# Mutating a minibinder against a YdhG-like protein

The target is a bacterial YdhG-like domain-containing protein.

Target sequence: MATGQSAPTTIDAYIDGFPNDVRAILRRIRTAVKEAAPEAEEAIKYGIPTFVLHGNLVHFAAFRHHIGFYPAPSGIDHFKDALSAYARAKGSVRFPLDTPIPYELIKRIVRFRVTENTTRKAPKKTATTTAKRTSTTTSKTTSKTTSKKAPTRPRKNTE

Starting binder sequence: NRDEEEDFMAFKIMALMIYYFQKIEEAEENGDFSESAKKKIEKAAKELQKALKEYNEKFVFKQ

The predicted pose of the binder on its target:
Amino acid sequence: MATGQSAPTTIDAYIDGFPNDVRAILRRIRTAVKEAAPEAEEAIKYGIPTFVLHGNLVHFAAFRHHIGFYPAPSGIDHFKDALSAYARAKGSVRFPLDTPIPYELIKRIVRFRVTENTTRKAPKKTATTTAKRTSTTTSKTTSKTTSKKAPTRPRKNTE
Amino acid sequence: NRDEEEDFMAFKIMALMIYYFQKIEEAEENGDFSESAKKKIEKAAKELQKALKEYNEKFVFKQ
């Protein structure tokens, strides 16, 4: 199992749960993603680092022997030739920790996903709702369980 | 080895979980809960359930 199984709420907190050599790799991946997608927002979803730009962009995670990179099925399919040396699963690819991580390929994949998300999310006609970092709808998309109040509770009958 | 196999299966389960939730999010964003969209979500759920069952049998219930 991966050692980073705590429930972090930021990418920094996630990274802090790993040994120094894995932290360095995770920080470098984070930097590569930020370079390729400077407008993306950081989040934790499903317990792992996530970048958001008009929807989920990419996720990544450390496992005991690999980095899992999750750029959605389209990101894997478009780059299948460049990824041919790596084991893949649905929408995902693993990069072994005992070999160099292909940071340039990660950036290429992220840039493709940026183009895909921005083309699919063409502006709605009003530029002013832009950016409204109101996509700080984070409250929903952070994977944070909603801060709902306690649901209804059956009351104890006195009888 | 067993340790590496477990690690790969955990990676695969994470991939299936992300995919499953992605299909739900797409349906919600598009307002599309047609029978076709529901089948995609159900198929993704079944793939995830199968992978979890395999993981449990190999690495949780058997030593």
């Amino acid at each position: 199992m991966a050692t980073g199984q705590s429930a972090p709420t930021t990418i920094d907190a996630y990274i802090d749960g790993f040994p120094n050599d894995v932290r360095a790799i995770l920080r470098r991946i984070r930097t590569a993603v930020k370079e390729a997608a400077p407008e993306a927002e950081e989040a934790i979803k499903y317990g792992i680092p996530t970048f958001v730009l008009h929807g989920n962009l990419v996720h990544f995670a450390a496992f005991r022997h690999h980095i899992g990179f999750y750029p959605a099925p389209s990101g894997i399919d478009h780059f299948k030739d460049a990824l041919s040396a790596y084991a893949r699963a649905k929408g995902s690819v693993r990069f072994p920790l005992d070999t160099p991580i292909p940071y340039e390929l990660i950036k290429r994949i992220v840039r493709f996903r940026v183009t895909e998300n921005t083309t699919r999310k063409a502006p709605k006609k009003t530029a002013t709702t832009t950016a409204k970092r109101t996509s700080t709808t984070t409250s929903k998309t952070t994977s944070k369980t909603t801060s709902k109040k306690a649901p209804t509770r059956p009351r104890k009958n006195t009888e | 080895n067993r340790d590496e196999e477990e690690d790969f299966m955990a990676f695969k389960i994470m991939a299936l979980m992300i995919y499953y939730f992605q299909k739900i999010e797409e349906a919600e964003e598009n307002g599309d809960f047609s029978e076709s969209a529901k089948k995609k979500i159900e198929k993704a759920a079944k793939e995830l359930q199968k992978a979890l069952k395999e993981y449990n049998e190999k690495f949780v219930f058997k030593q």

Every structure and outcome here is a prediction, not a measurement.

## Trial 1: F11W

Binder F11, on the first helix, packs against target F63, G68, Y70, A89, S92, V93 and R94. Tryptophan leaves predicted binding about the same, so the starting design remains the running best. The larger ring keeps most neighbors and reaches target H66, A87 and R88, suggesting that extra aromatic bulk fits but adds little.

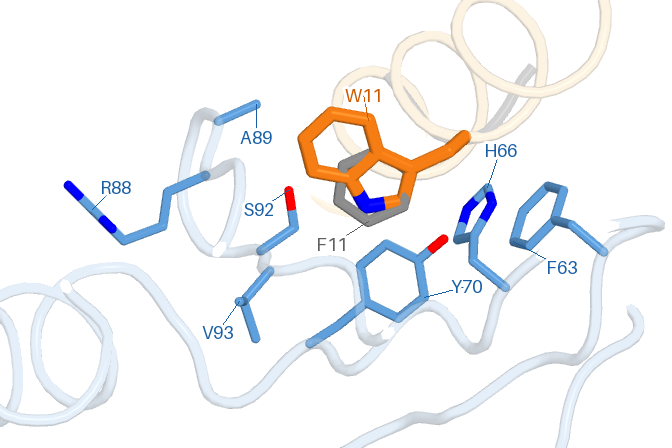
F11W near target F63, Y70 and S92, with the old side chain gray, the new one orange and target residues blue. Throughout, dashed lines are the polar contacts of just the one model drawn; the text counts only contacts that most of the models share.

## Trial 2: F11I

The same ring, lying against target F63, Y70 and R94, becomes isoleucine. This is predicted to diminish binding greatly, and no reliable bound arrangement emerges. A shorter, branched hydrocarbon probably cannot reproduce the ring's broad contact.

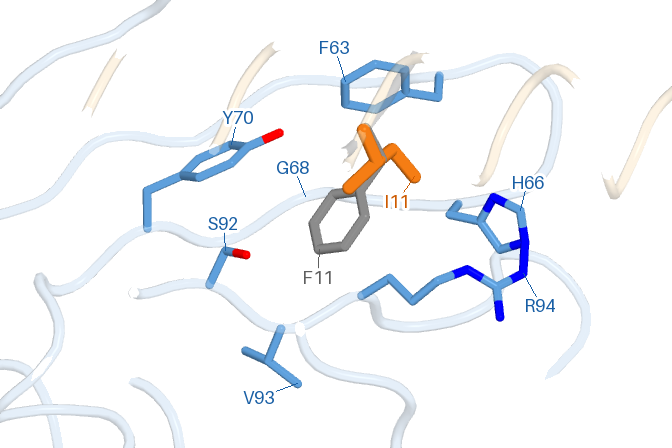
F11I overlaid on the earlier pose, near target F63, Y70 and R94.

## Trial 3: D3Q and A15I

Binder D3 forms a salt bridge with target R64, and binder A15 rests against target Y70. Mutating both is computed to be unfavorable, leaving the binder's placement uncertain. Lost charge, crowding by isoleucine, or both could be responsible.

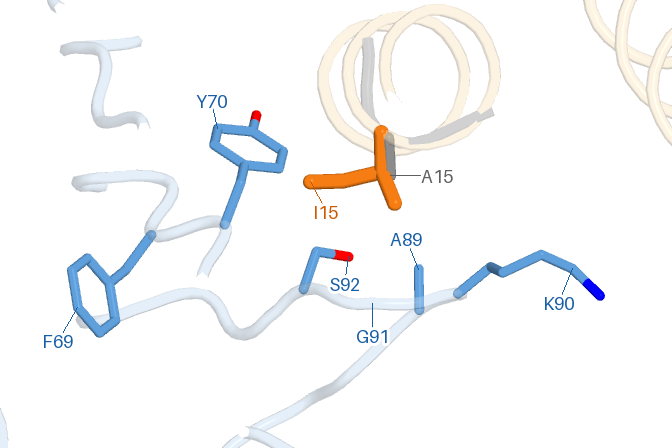
A15I overlaid on the earlier pose, near target Y70, K90 and S92.

## Trial 4: A15W

Binder A15 alone trades its methyl group, which touches target Y70, for an indole. The variant is less likely to bind, by the model, and has no dependable pose. Together with trial 3, this suggests limited room here.

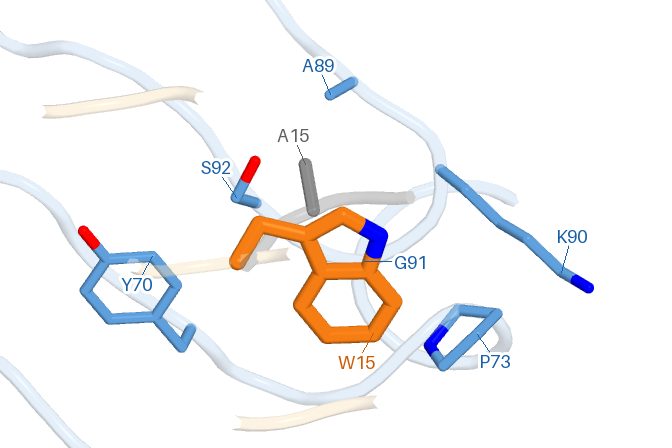
A15W near target Y70, P73 and K90.

## Trial 5: N1S

Binder N1, in the terminal loop, makes no lasting target contact. Serine is predicted to boost binding, and N1S joins the running best. It makes no lasting contact either, so the interface does not explain the gain.

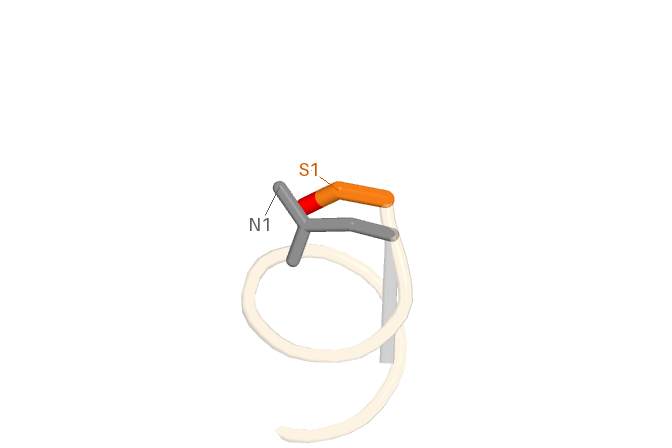
N1S, with no target residue near enough to show.

## Trial 6: D7T

Binder D7 hydrogen-bonds to target H66 and the backbone of target R64 and H65. Threonine is computed to be strongly unfavorable, and the binder cannot be placed confidently. A shorter, neutral side chain probably cannot maintain the carboxylate's bonds.

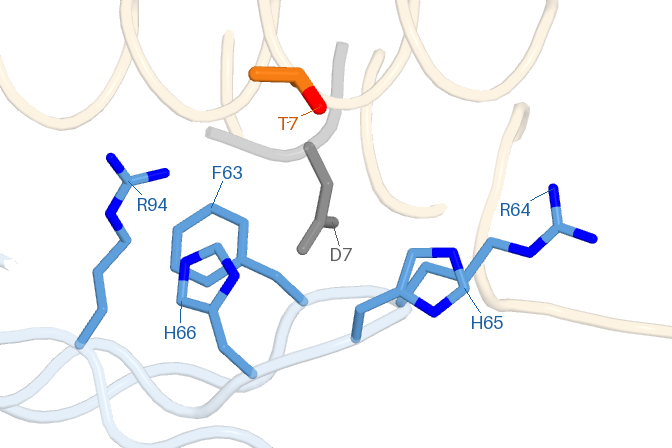
D7T near target R64, H65 and H66.

## Trial 7: A10L and F21M

On the first helix, binder A10 touches target F63, and binder F21 touches target Y46. The two mutations are predicted to boost binding greatly, and both are carried forward.

Each keeps its partner, but the pose shifts. Binder D7 gains a salt bridge with target R94, and binder Q22 a hydrogen bond to target H59. Binder F11 leaves target F63 and G68 and reaches A87. Leucine may cover the target's F63 ring better than alanine, although this trial cannot separate the mutations.

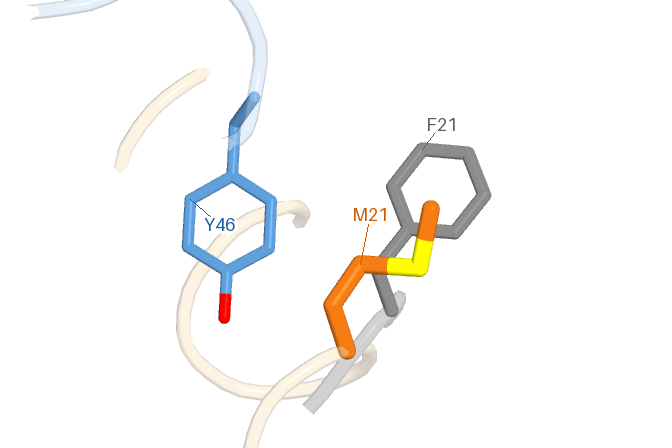
F21M beside target Y46.

## Trial 8: F11N

Binder F11 now lies against target H66, A87 to A89 and S92 to R94. With asparagine, the design is far less likely to bind, by the model. The amide touches target F63 and R94 and hydrogen-bonds to Y70, but binder D7 loses its bonds to target H66 and R94. The new contacts apparently cannot replace those bonds and the ring's packing.

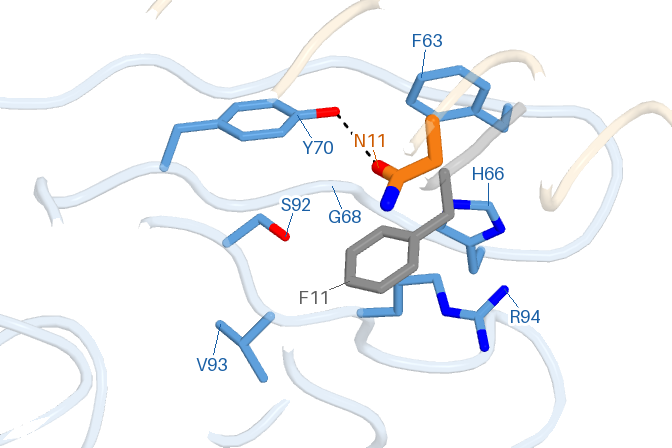
F11N near target F63, Y70 and R94.

## Trial 9: F8N and M17K

Binder F8 leans on target A87 and R94, while binder M17 has no regular partner. The pair of mutations is predicted to diminish binding. Binder N8 hydrogen-bonds to target R94, and the lysine stays unengaged. The pose shifts and binder D7 loses its salt bridge to target R94, which, with the missing ring, may explain the decline.

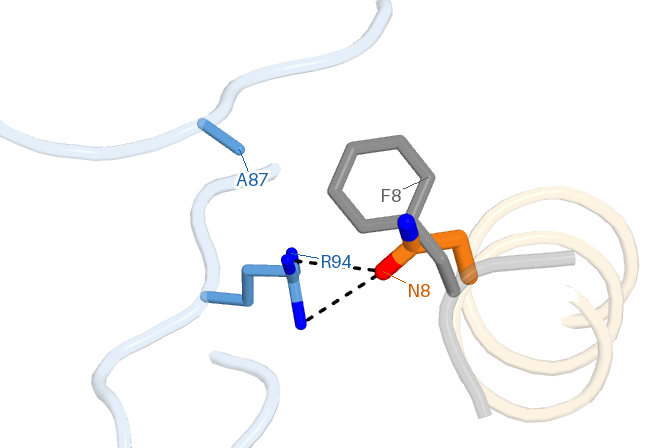
F8N near target A87 and R94.

## Trial 10: D3Q, F11V and Q22S

Binder D3 bonds to target R64 and H65, and binder F11 covers the patch around target S92. Binder Q22 touches target Y46 and hydrogen-bonds to H59. Changing all three is computed to be highly unfavorable, with no trustworthy pose. Valine may share isoleucine's shortcomings, though the other mutations could also contribute.

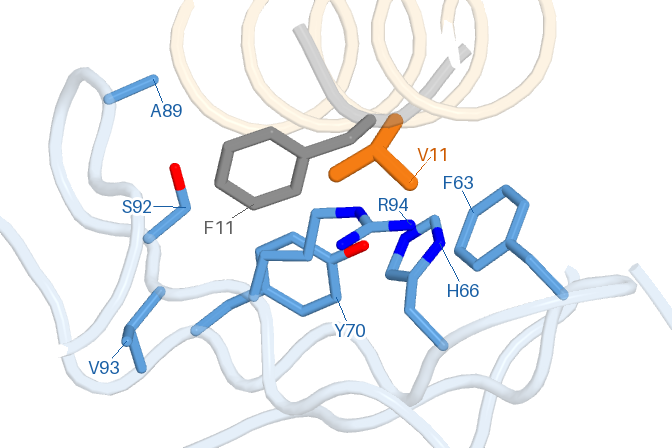
F11V overlaid on the earlier pose, near target H66, S92 and R94.

## Trial 11: A15S, E25W and E28L

Binder A15 grazes target A89, K90 and S92, binder E25 hydrogen-bonds to target Y46 and N56, and binder E28 has no stable contact. These mutations are predicted to diminish binding sharply, leaving the complex poorly defined. Losing the hydrogen bonds of binder E25 is a plausible cause, but it is not isolated.

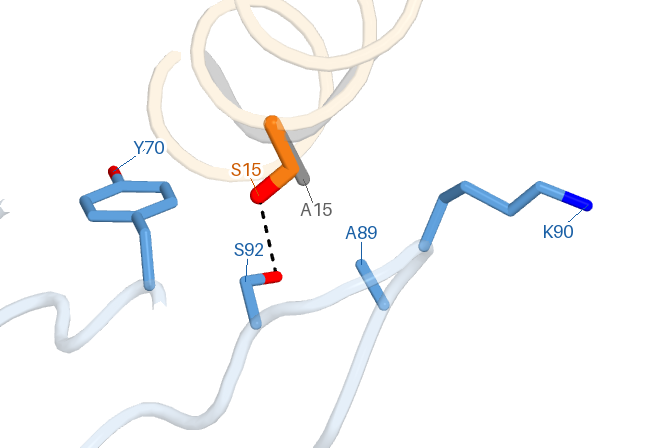
A15S near target Y70, A89, K90 and S92.

## Trial 12: F8N and M14Q

Binder F8 contacts target A87 and R94, and binder M14 contacts target F63 and Y70. Replacing both with amides is computed to be very unfavorable. In a shifted pose, binder N8 hydrogen-bonds to target R94 and binder Q14 to the backbone of target Y46, while binder D7 loses its salt bridge. The new bonds may not repay the cost of moving polar groups from water onto this largely hydrophobic surface.

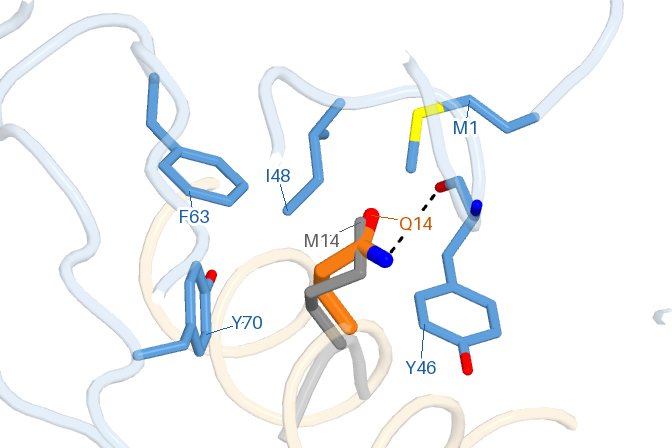
M14Q near target Y46, I48, F63 and Y70, with the old binder overlaid on the new pose.

## Trial 13: F11D, M17K and Q22T

Binder F11 occupies the patch including target H66 and R94, binder M17 lacks a steady partner, and binder Q22 contacts target Y46 and H59. The combination is predicted to boost binding, and all three mutations enter the running best.

The pose changes. Binder D11 forms a salt bridge with target R94 and hydrogen bonds with H66 and Y70. Binder K17 lies against target Y46, and binder T22 hydrogen-bonds to target N56. Binder E6 gains a salt bridge with target R64, though binder D7 loses its bond to target H66. Charge may let aspartate compensate for the ring where asparagine cannot, but no mutation can be credited alone.

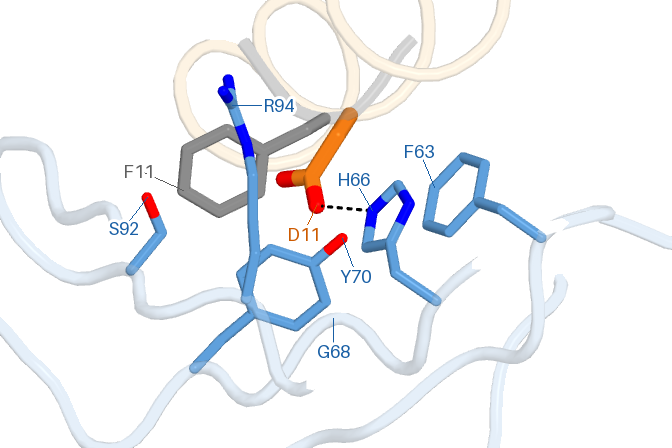
F11D near target H66, Y70 and R94, with the old binder overlaid on the new pose.

## Trial 14: D3I, M14I and I18V

Binder D3 pairs with target R64, binder M14 touches target I48 and Y70, and binder I18 touches target Y46, H59 and Y70. The triple mutant is much less likely to bind, by the model. Binder I14 adds contact with target F63, but binder V18 no longer reaches target Y70. As the pose shifts, target R64 loses its salt bridges to binder positions 3, 6 and 7, probably part of the cost.

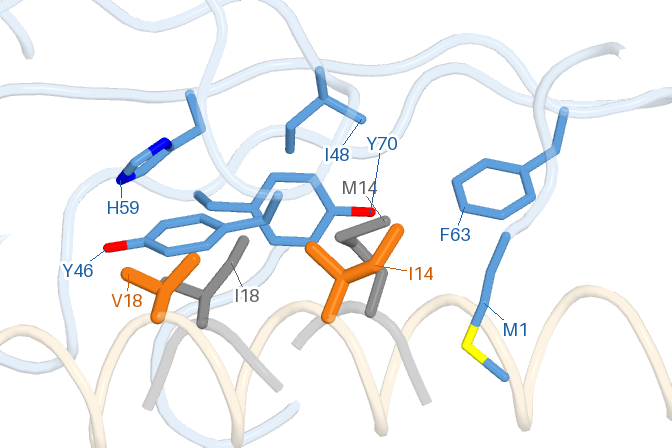
M14I and I18V near target Y46, I48, H59 and Y70.

## Trial 15: M21F

Binder M21, against target Y46, reverts to phenylalanine. Predicted binding is essentially unchanged, and methionine stays. The ring touches the same tyrosine, so either hydrophobic group seems adequate. This hints that A10L drives the gain in trial 7, although the surrounding sequence now differs.

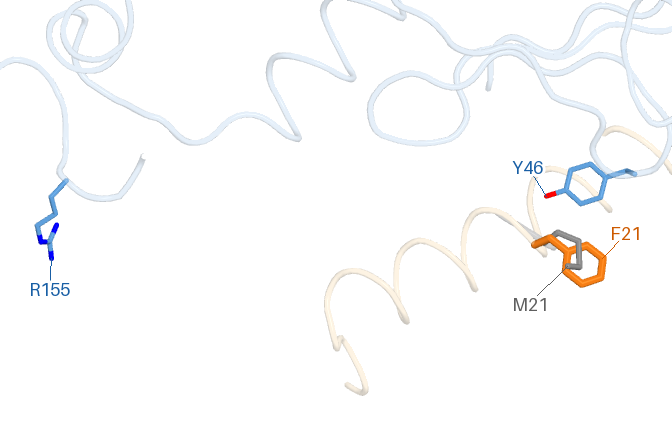
M21F near target Y46 and R155.

## Trial 16: I18R

Binder I18 sits among target Y46, H59 and Y70. Arginine is computed to be strongly unfavorable and yields no convincing complex. A long, charged side chain probably fits poorly between these rings.

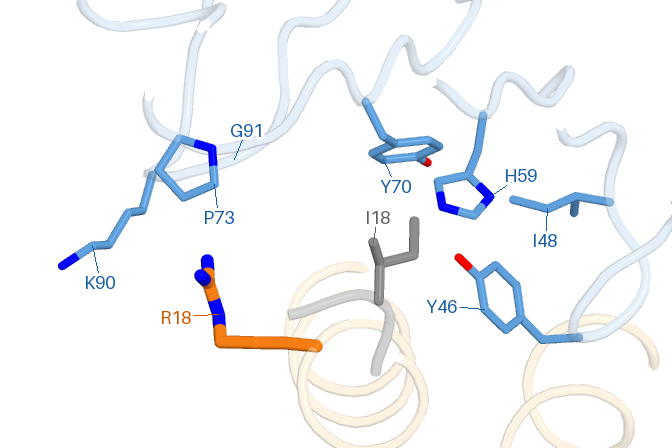
I18R near target Y46, H59 and Y70.

## Trial 17: D7Y

Binder D7 now touches target F63, forms a salt bridge with target R64 and hydrogen-bonds to the backbone of target R64 and H65. Tyrosine is predicted to diminish binding greatly, and no clear pose results. Since threonine also fares badly, the missing carboxylate probably matters more than size.

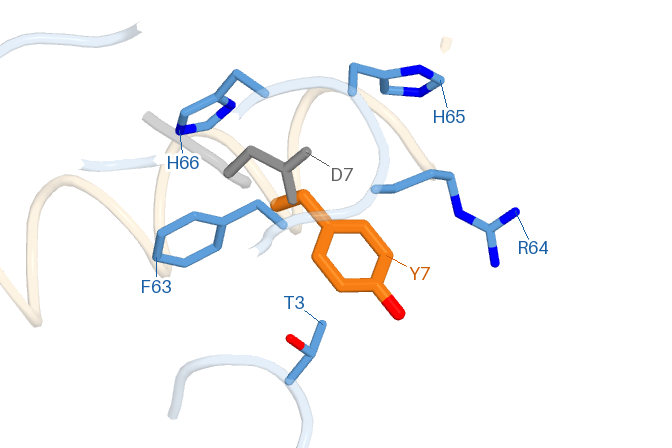
D7Y near target F63, R64 and H65.

## Trial 18: E4L, E28I and F33D

Binder E4 touches target H65, while binder E28 and loop residue F33 have no persistent target contacts. The mutations are computed to be roughly neutral and are not kept. Leucine still touches target H65, and binder D7 adds contact with target H66, suggesting that the interface survives largely intact.

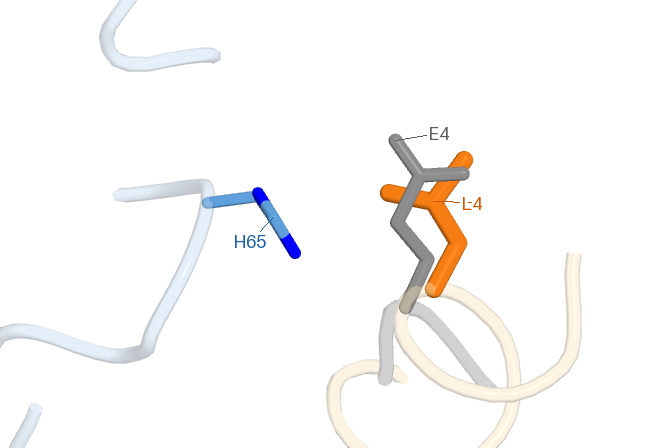
E4L beside target H65.

## The final design

The overall best comes from trial 13 and carries N1S, A10L, F11D, M17K, F21M and Q22T. By the model, it is far more likely to bind than the starting design, and its interface is confidently predicted.

Final binder sequence: SRDEEEDFMLDKIMALKIYYMTKIEEAEENGDFSESAKKKIEKAAKELQKALKEYNEKFVFKQ

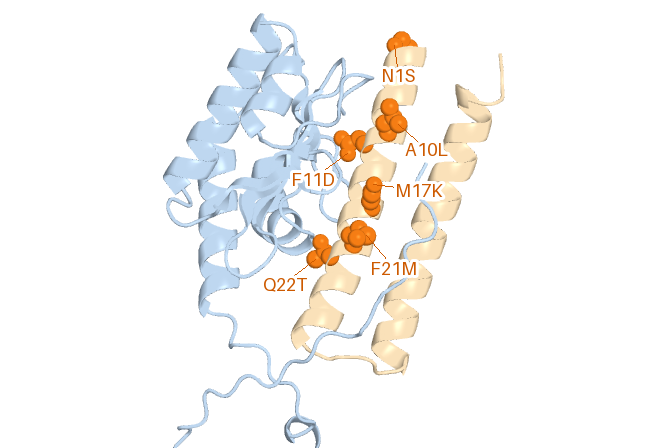
The final complex, with the target pale blue, the binder pale orange and side chains that differ from the start as orange spheres.

## What this target wants

The predictions favor a first helix that begins with acidic side chains. Binder D3, E6 and D7 engage target R64, and both replacements of D7 are costly. Binder position 11 accepts an aromatic ring or, alongside K17 and T22, an aspartate paired with target R94. Isoleucine and asparagine are disfavored there.

In the middle of the helix, the predictions favor hydrophobic packing. Binder L10, M14 and I18, with methionine or phenylalanine at 21, cover target F63, I48, Y70, H59 and Y46. Farther along, binder T22 and E25 supply hydrogen bonds to target N56, and the glutamate also pairs with target K45.

The model argues against bulk at binder position 15 and arginine at 18. Polar replacements of binder F8 and M14 and removal of the D3 or E25 charge also look unfavorable, though that evidence comes only from combined mutations.